Scientist: The target is a PKD domain-containing protein from Chitinophagaceae.

Target sequence: MLAAIATISSCSKAIDCVLEGATTSISATKDASNVKQYTFKPGYLGSHSVSTVDWDFGDGQKTTTTGVASVVHTYATAGTKQVKATIKIKNKNKTCSAMPQKAVEVQ

Starting minibinder: QSLKDFVDQVAWNILTALKMQGLKIKKPGKYTKKTIAAMIAAYFSQNYGDEDDYEKAKEDFRKFLRELIEEIVEQ

A model of the two together, with the target as the first chain:
């Protein structure tokens, strides 16, 4: 009984986390005045809340934001940057993680 | 963002999250990023014009995604 209950709960929680991460994304907006400056914002279509986002801008620079807050980043060089966001989603008393990616072509 | 880009993103996210959770795919040759994206695209093709309520449409899509994930995961 106890082992079966724990097993069922673990599988359901894992699948719940896959579902929460499925609709995550990265929004990237180039600045009108500086072609190397971008505003990034996390996307999430579920009903829970984003707690933290760990950003990897693809140029060796990283930062952490809270909630769905935007972050401004200015690249030093042109080229393709692979931006990664590790998005933590609060689901009651546990956290789900997702890692969407986006290629940004910096001029 | 095109529908193709959206379904590709969702397929990528599902596979990545399965890996992060340590879940295995029950038919690895059958369920790839490409085939999962096609299954999601087929969902939109079959359900176009059926729902005007945005919140209902989101709930229906989440239900479809959960059933898809449960189908591909090795239990």
């Amino acid at each position: 009984m106890l082992a079966a209950i724990a097993t069922i709960s673990s599988c359901s929680k894992a699948i719940d986390c896959v579902l929460e991460g499925a609709t995550t994304s990265i929004s990237a907006t180039k600045d009108a005045s500086n072609v190397k400056q971008y505003t990034f914002k996390p996307g999430y279509l579920g009903s829970h809340s984003v707690s933290t986002v760990d950003w990897d801008f693809g140029d060796g620079q990283k930062t952490t934001t809270t909630g769905v807050a935007s972050v401004v980043h200015t690249y030093a060089t042109a080229g393709t940057k692979q931006v990664k966001a590790t998005i933590k989603i609060k689901n009651k008393n546990k956290t789900c993680s997702a890692m969407p990616q986006k290629a940004v072509e910096v001029q | 963002q095109s529908l193709k880009d959206f379904v590709d993103q969702v397929a990528w996210n599902i596979l990545t999250a399965l890996k992060m959770q340590g879940l295995k795919i029950k038919k690895p040759g059958k369920y790839t990023k490409k085939t999962i994206a096609a299954m999601i695209a087929a969902y939109f093709s079959q359900n176009y014009g059926d729902e005007d309520d945005y919140e209902k449409a989101k709930e229906d899509f989440r239900k479809f995604l959960r059933e898809l994930i449960e189908e591909i995961v090795e239990q």

All structures and binding outcomes here are computed predictions, not measurements.

What does Q9→N/E70→Q do to the binder?

Colleague: It is predicted to stabilize the complex. In the binder's first helix, Q9 only grazes target T24, P100 and Q101, whereas the shorter N9 hydrogen-bonds to the T24 backbone. In the third helix, Q70 rests against target I15 as E70 does. The new bond is a plausible reason, though the swaps come together. This becomes the working design.

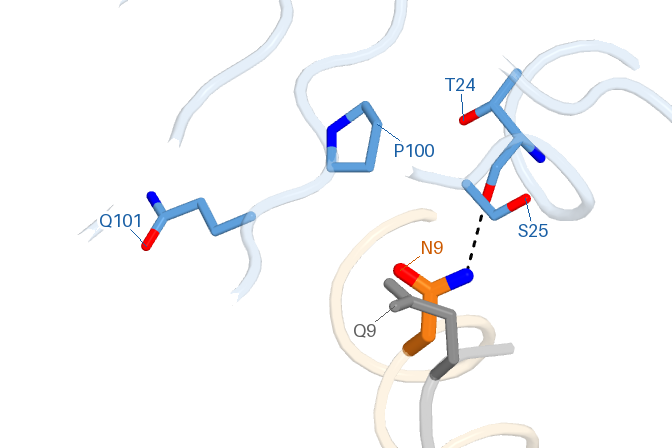
Q9→N near target T24, P100 and Q101, with the old side chain gray, the new one orange and target residues blue. In every panel, a dashed line is a polar contact in that particular model; the text goes by what most predictions agree on, which may be fewer bonds.

Scientist: How about N9→V/Q21→M/R62→K?

Colleague: The prediction is strongly deleterious. V9 has no side-chain group that can bond to target T24. M21, late in the first helix, keeps the glutamine's contacts with target A14 and C17. In the third helix, K62 trades the arginine's contact with target L19 and salt bridge to E20 for a hydrogen bond to S47. We keep the working design.

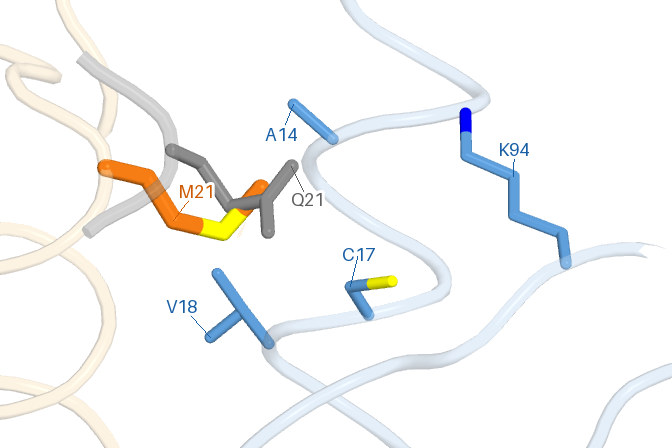
Q21→M beside target A14, C17 and V18.

Scientist: And T16→Q/Y43→W/R62→L?

Colleague: That is predicted to be neutral, so it isn't adopted. Binder positions 16 and 43, in the first and second helices, make no lasting target contact before or after. L62 only brushes the target and loses the E20 salt bridge, which suggests that bridge is dispensable.

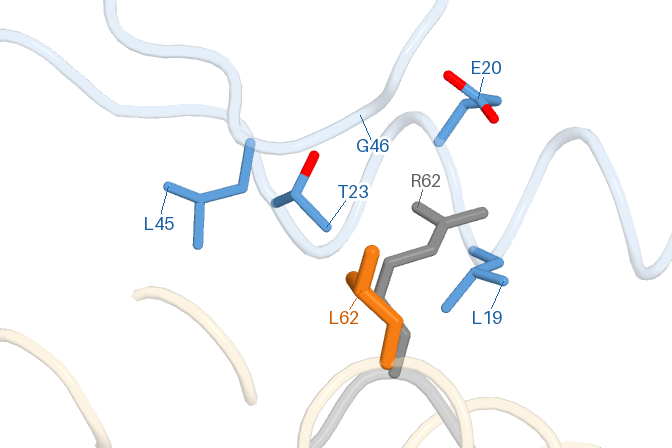
R62→L near target L19, E20, T23 and L45.

Scientist: What happens with N9→W/L23→M?

Colleague: It is predicted to destabilize the complex severely, with no reliable binding pose. Tryptophan may be too bulky for N9's place beside target T24, but the swap also comes with a change to L23, the binder loop residue touching target A14. The cause stays open.

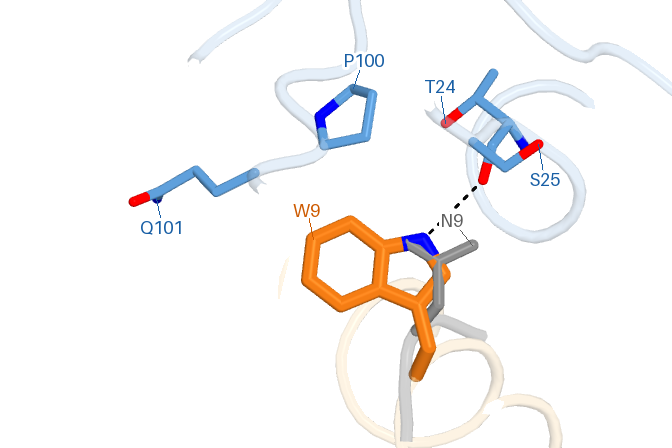
N9→W with target T24, S25, P100 and Q101.

Scientist: Suppose we take N9→S/L23→F/I69→T?

Colleague: Those swaps are predicted to be very deleterious. S9 preserves the bond to target T24, and F23 still meets A14. In the third helix, though, I69 covers target I15, V18 and L19, while the smaller, polar T69 reaches only I15. Uncovering that hydrophobic helix face may be the cost.

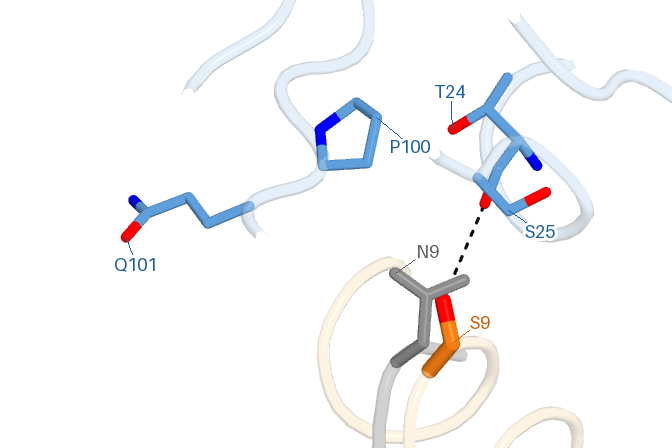
N9→S next to target T24 and S25.

Scientist: Where does I14→Y/L65→S lead?

Colleague: To a large predicted destabilization. Y14, in the first helix, contacts target A22 as isoleucine does. But L65 in the third helix lies against target L19, which little S65 hardly reaches, and binder I69 loses L19 too. That leucine probably needs nonpolar partners.

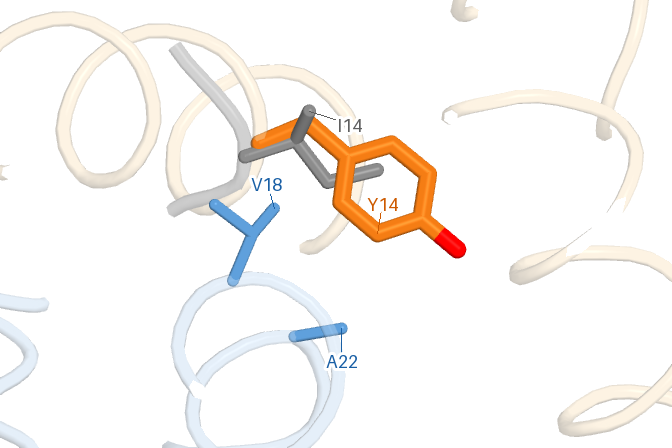
I14→Y alongside target V18 and A22.

Scientist: What about L18→A/Q21→R/R66→F?

Colleague: Predicted stability is essentially unchanged, and the working design stays. In the first helix, A18 largely gives up target V18, and R21 keeps C17 but not A14. In the third, F66 adds target I15 to the arginine's L19 contact, and binder V73 also reaches I15. Those hydrophobic gains may offset the losses.

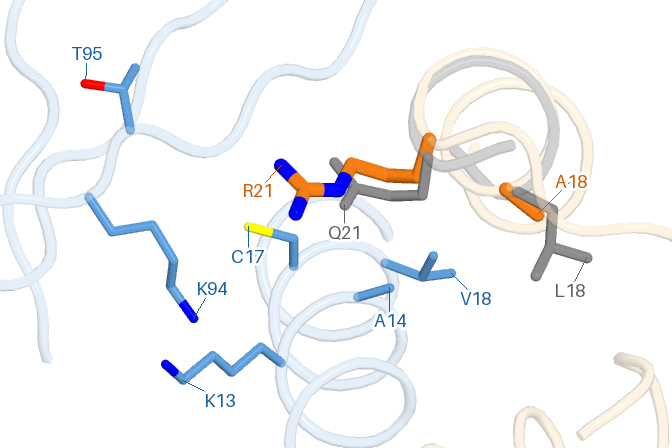
Q21→R and L18→A facing target A14, C17 and V18.

Scientist: And N9→L/R62→Y?

Colleague: The pair is predicted to be deleterious. Y62 gives up the salt bridge but touches target L19 and L45 and hydrogen-bonds to T23 and the G46 backbone. L9 leans on target S25 and forfeits the T24 bond, while binder W12 loses its bond to M99 and contact with Q101. The gains at 62 apparently don't cover the losses.

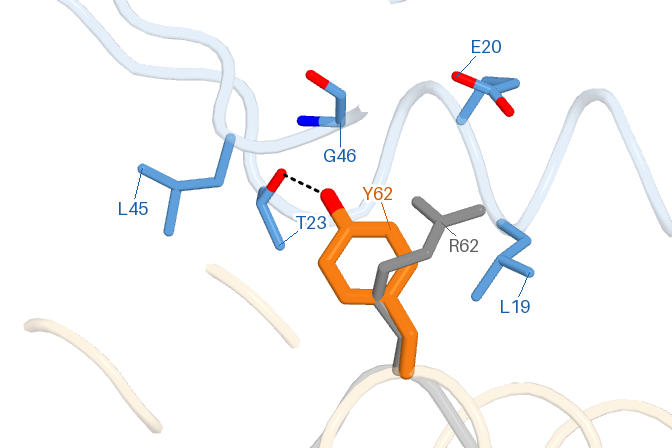
R62→Y among target L19, E20, T23, L45 and G46.

Scientist: What do the alanines in L23→A/F61→A do?

Colleague: They are predicted to destabilize the complex greatly. A23 no longer holds target A14, and A61, in the third helix, loses a faint touch on T23. So little lost contact hardly explains it; the larger side chains may also support the binder's own fold.

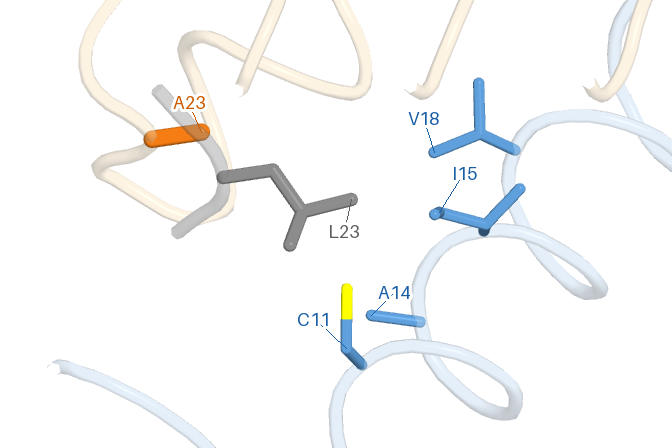
L23→A near target C11, A14, I15 and V18.

Scientist: How does W12→M/L65→Q/I69→V fare?

Colleague: It comes out as strongly deleterious in the predictions. In the first helix, M12 loses tryptophan's bond to the target M99 backbone and its contact with Q101. V69 retains the isoleucine's partners, but polar Q65 only skims target L19, and binder R62 leaves it too. Poor coverage of L19 is again a suspect.

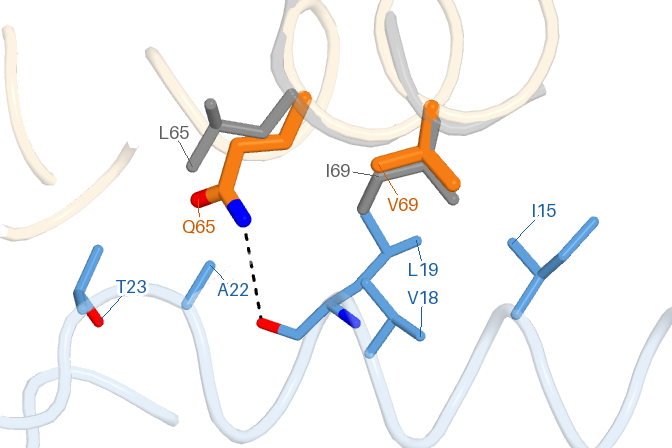
I69→V and L65→Q opposite target I15, V18 and L19.

Scientist: Take N13→S/L23→E/L65→V.

Colleague: A major destabilization is predicted, and no pose is trustworthy. N13, in the first helix, normally hydrogen-bonds to the backbone of target G21, A22 and T24, a network serine is probably too short to reproduce. The design also puts a charge where L23 meets target A14 and shortens L19's partner, so blame can't be assigned.

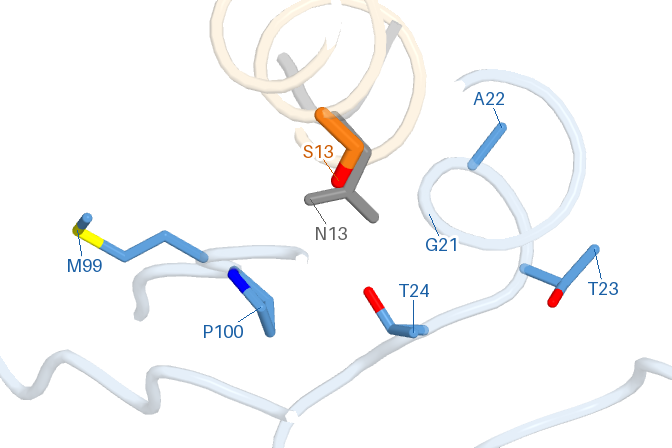
N13→S with target G21, A22, T23 and T24.

Scientist: What comes of M20→A/L23→A/R66→Y?

Colleague: It is predicted to be highly deleterious. Y66 gains target I15 while keeping L19. However, A20 in the first helix loses methionine's contacts with target S97 and M99, and A23 again leaves A14. Trimming both nonpolar side chains likely outweighs the ring's contribution.

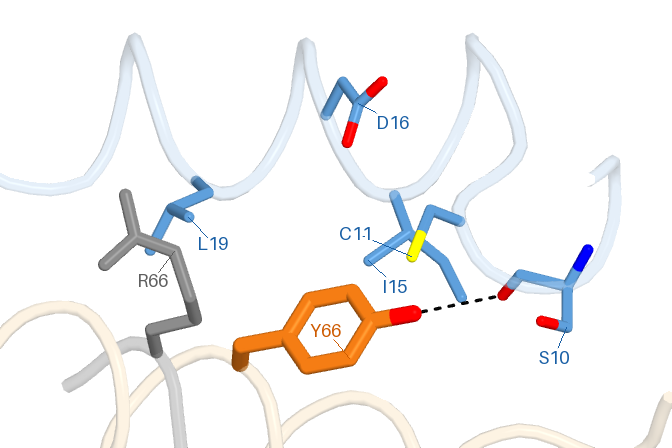
R66→Y beside target I15, D16 and L19.

Scientist: And N13→P/A17→I/Q21→M?

Colleague: These are predicted to destabilize the complex sharply, leaving no dependable pose. Proline lacks the amide that bonds to the target backbone and tends to disrupt a helix. Branched I17 might also crowd target V18, where alanine fits closely. M21's effect can't be separated out.

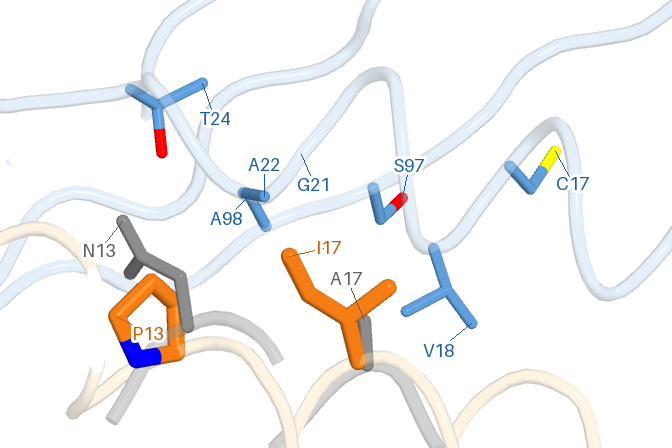
N13→P and A17→I laid onto the working design's pose, near target V18, G21, A22 and T24.

Scientist: What about N13→W/L18→A?

Colleague: The predicted effect is heavily deleterious. W13 spreads over target G21, A22 and S97 to M99, but the asparagine's hydrogen bonds vanish, as do those from binder N9 and W12. A18 again scarcely reaches target V18. Since that swap also appears in a neutral design, position 13 is the likelier cause.

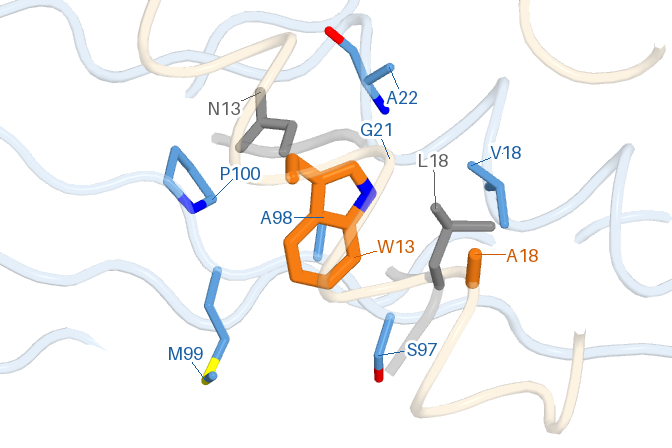
N13→W and L18→A near target V18, G21, A22 and S97 to M99.

Scientist: How does N13→D/R62→H turn out?

Colleague: It is predicted to be severely destabilizing, without a credible pose. Aspartate resembles asparagine in shape but cannot donate hydrogen bonds to the target's backbone carbonyls. H62 would probably weaken the pairing with target E20, but losing that seems tolerable, so I suspect D13.

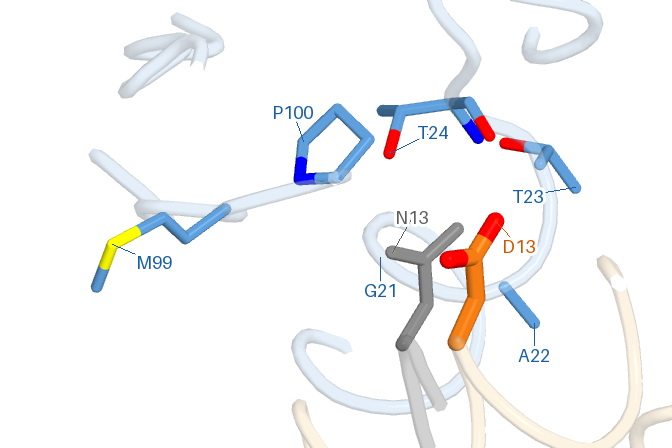
N13→D with target G21, A22, T23 and T24.

Scientist: And A17→R/L18→F/Q21→R?

Colleague: The predictions make that strongly deleterious. R17 keeps target V18 and adds hydrogen bonds to S97, and F18 also keeps V18. Meanwhile R21 loosens from target A14 and C17, binder M20 loses S97, and W12 loses its M99 bond. Three enlarged neighbors may crowd the interface, though the contacts don't settle it.

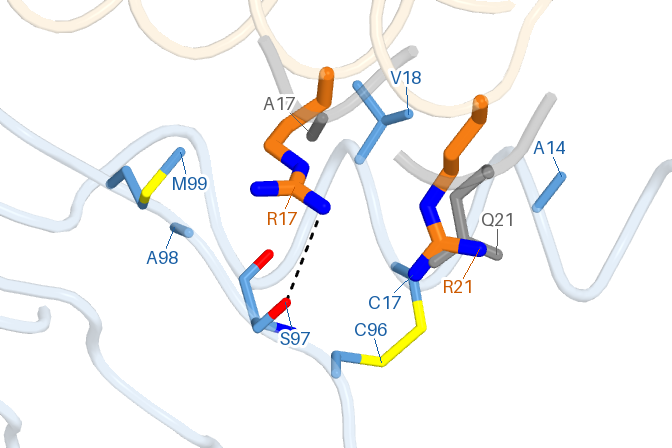
A17→R and Q21→R near target A14, C17, V18 and S97.

Scientist: What does W12→D/R62→W give?

Colleague: A neutral prediction, so we carry neither forward. D12 drops the contacts with target M99 and Q101. W62 replaces the salt bridge by lying against target L19, E20 and G46. Either the changes offset each other or neither original side chain matters much.

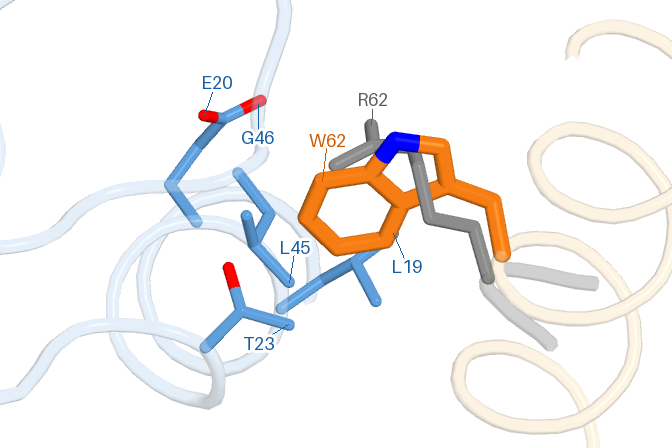
R62→W beside target L19, E20 and G46.

Scientist: And T16→Q/A17→Q/L18→I?

Colleague: This is predicted to be beneficial and becomes the working design. Q17 keeps alanine's contact with target V18, adds G21 and hydrogen-bonds to the S97 backbone. I18 stays on V18, and Q16 now brushes M99 and Q101. Some contacts go, including binder W12's bond to M99. Q17 may help by linking the target's helix and strand, but R17 also bonds to S97, so that bond alone guarantees nothing.

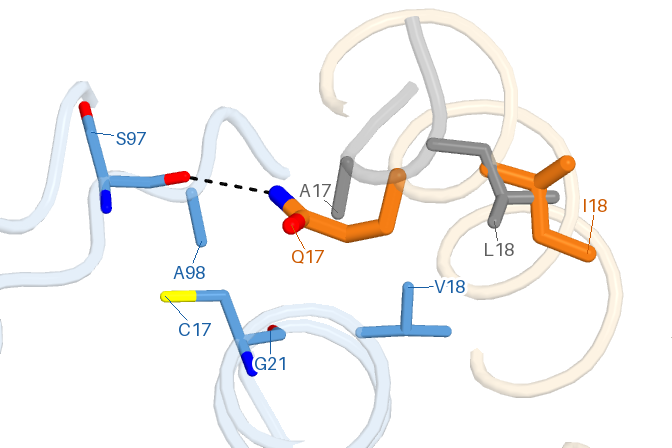
A17→Q and L18→I near target V18, G21 and S97.

Scientist: Which design is best overall, and what does this target want?

Colleague: That one, carrying Q9→N/T16→Q/A17→Q/L18→I/E70→Q. It is predicted to form a far more stable complex than the start, with a confidently modeled interface.

Final sequence: QSLKDFVDNVAWNILQQIKMQGLKIKKPGKYTKKTIAAMIAAYFSQNYGDEDDYEKAKEDFRKFLRELIQEIVEQ

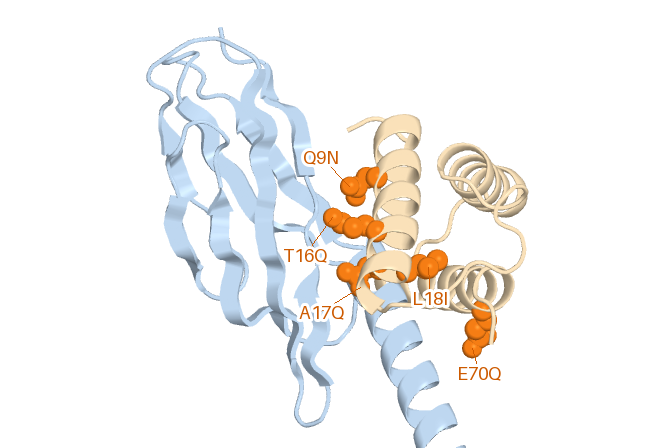
The whole final complex, with the target pale blue, the binder pale orange and side chains that differ from the start as orange spheres.

Colleague: The predictions favor neutral amides that reach the target's backbone: N13 for G21, A22 and T24, N9 for T24, and Q17 for S97. They also favor nonpolar cover for the target helix from A14 to A22, supplied by binder I14, I18, L23, L65 and I69, with M20 against target M99.

Binder positions 12, 62 and 66 look more forgiving, although R62 and R66 pair with target E20 and D16 in the final model. With the caution that every design combines swaps, the predictions argue against replacing N13, putting large or hydrophobic residues at 9, trimming M20 or L23, and making 65 or 69 polar.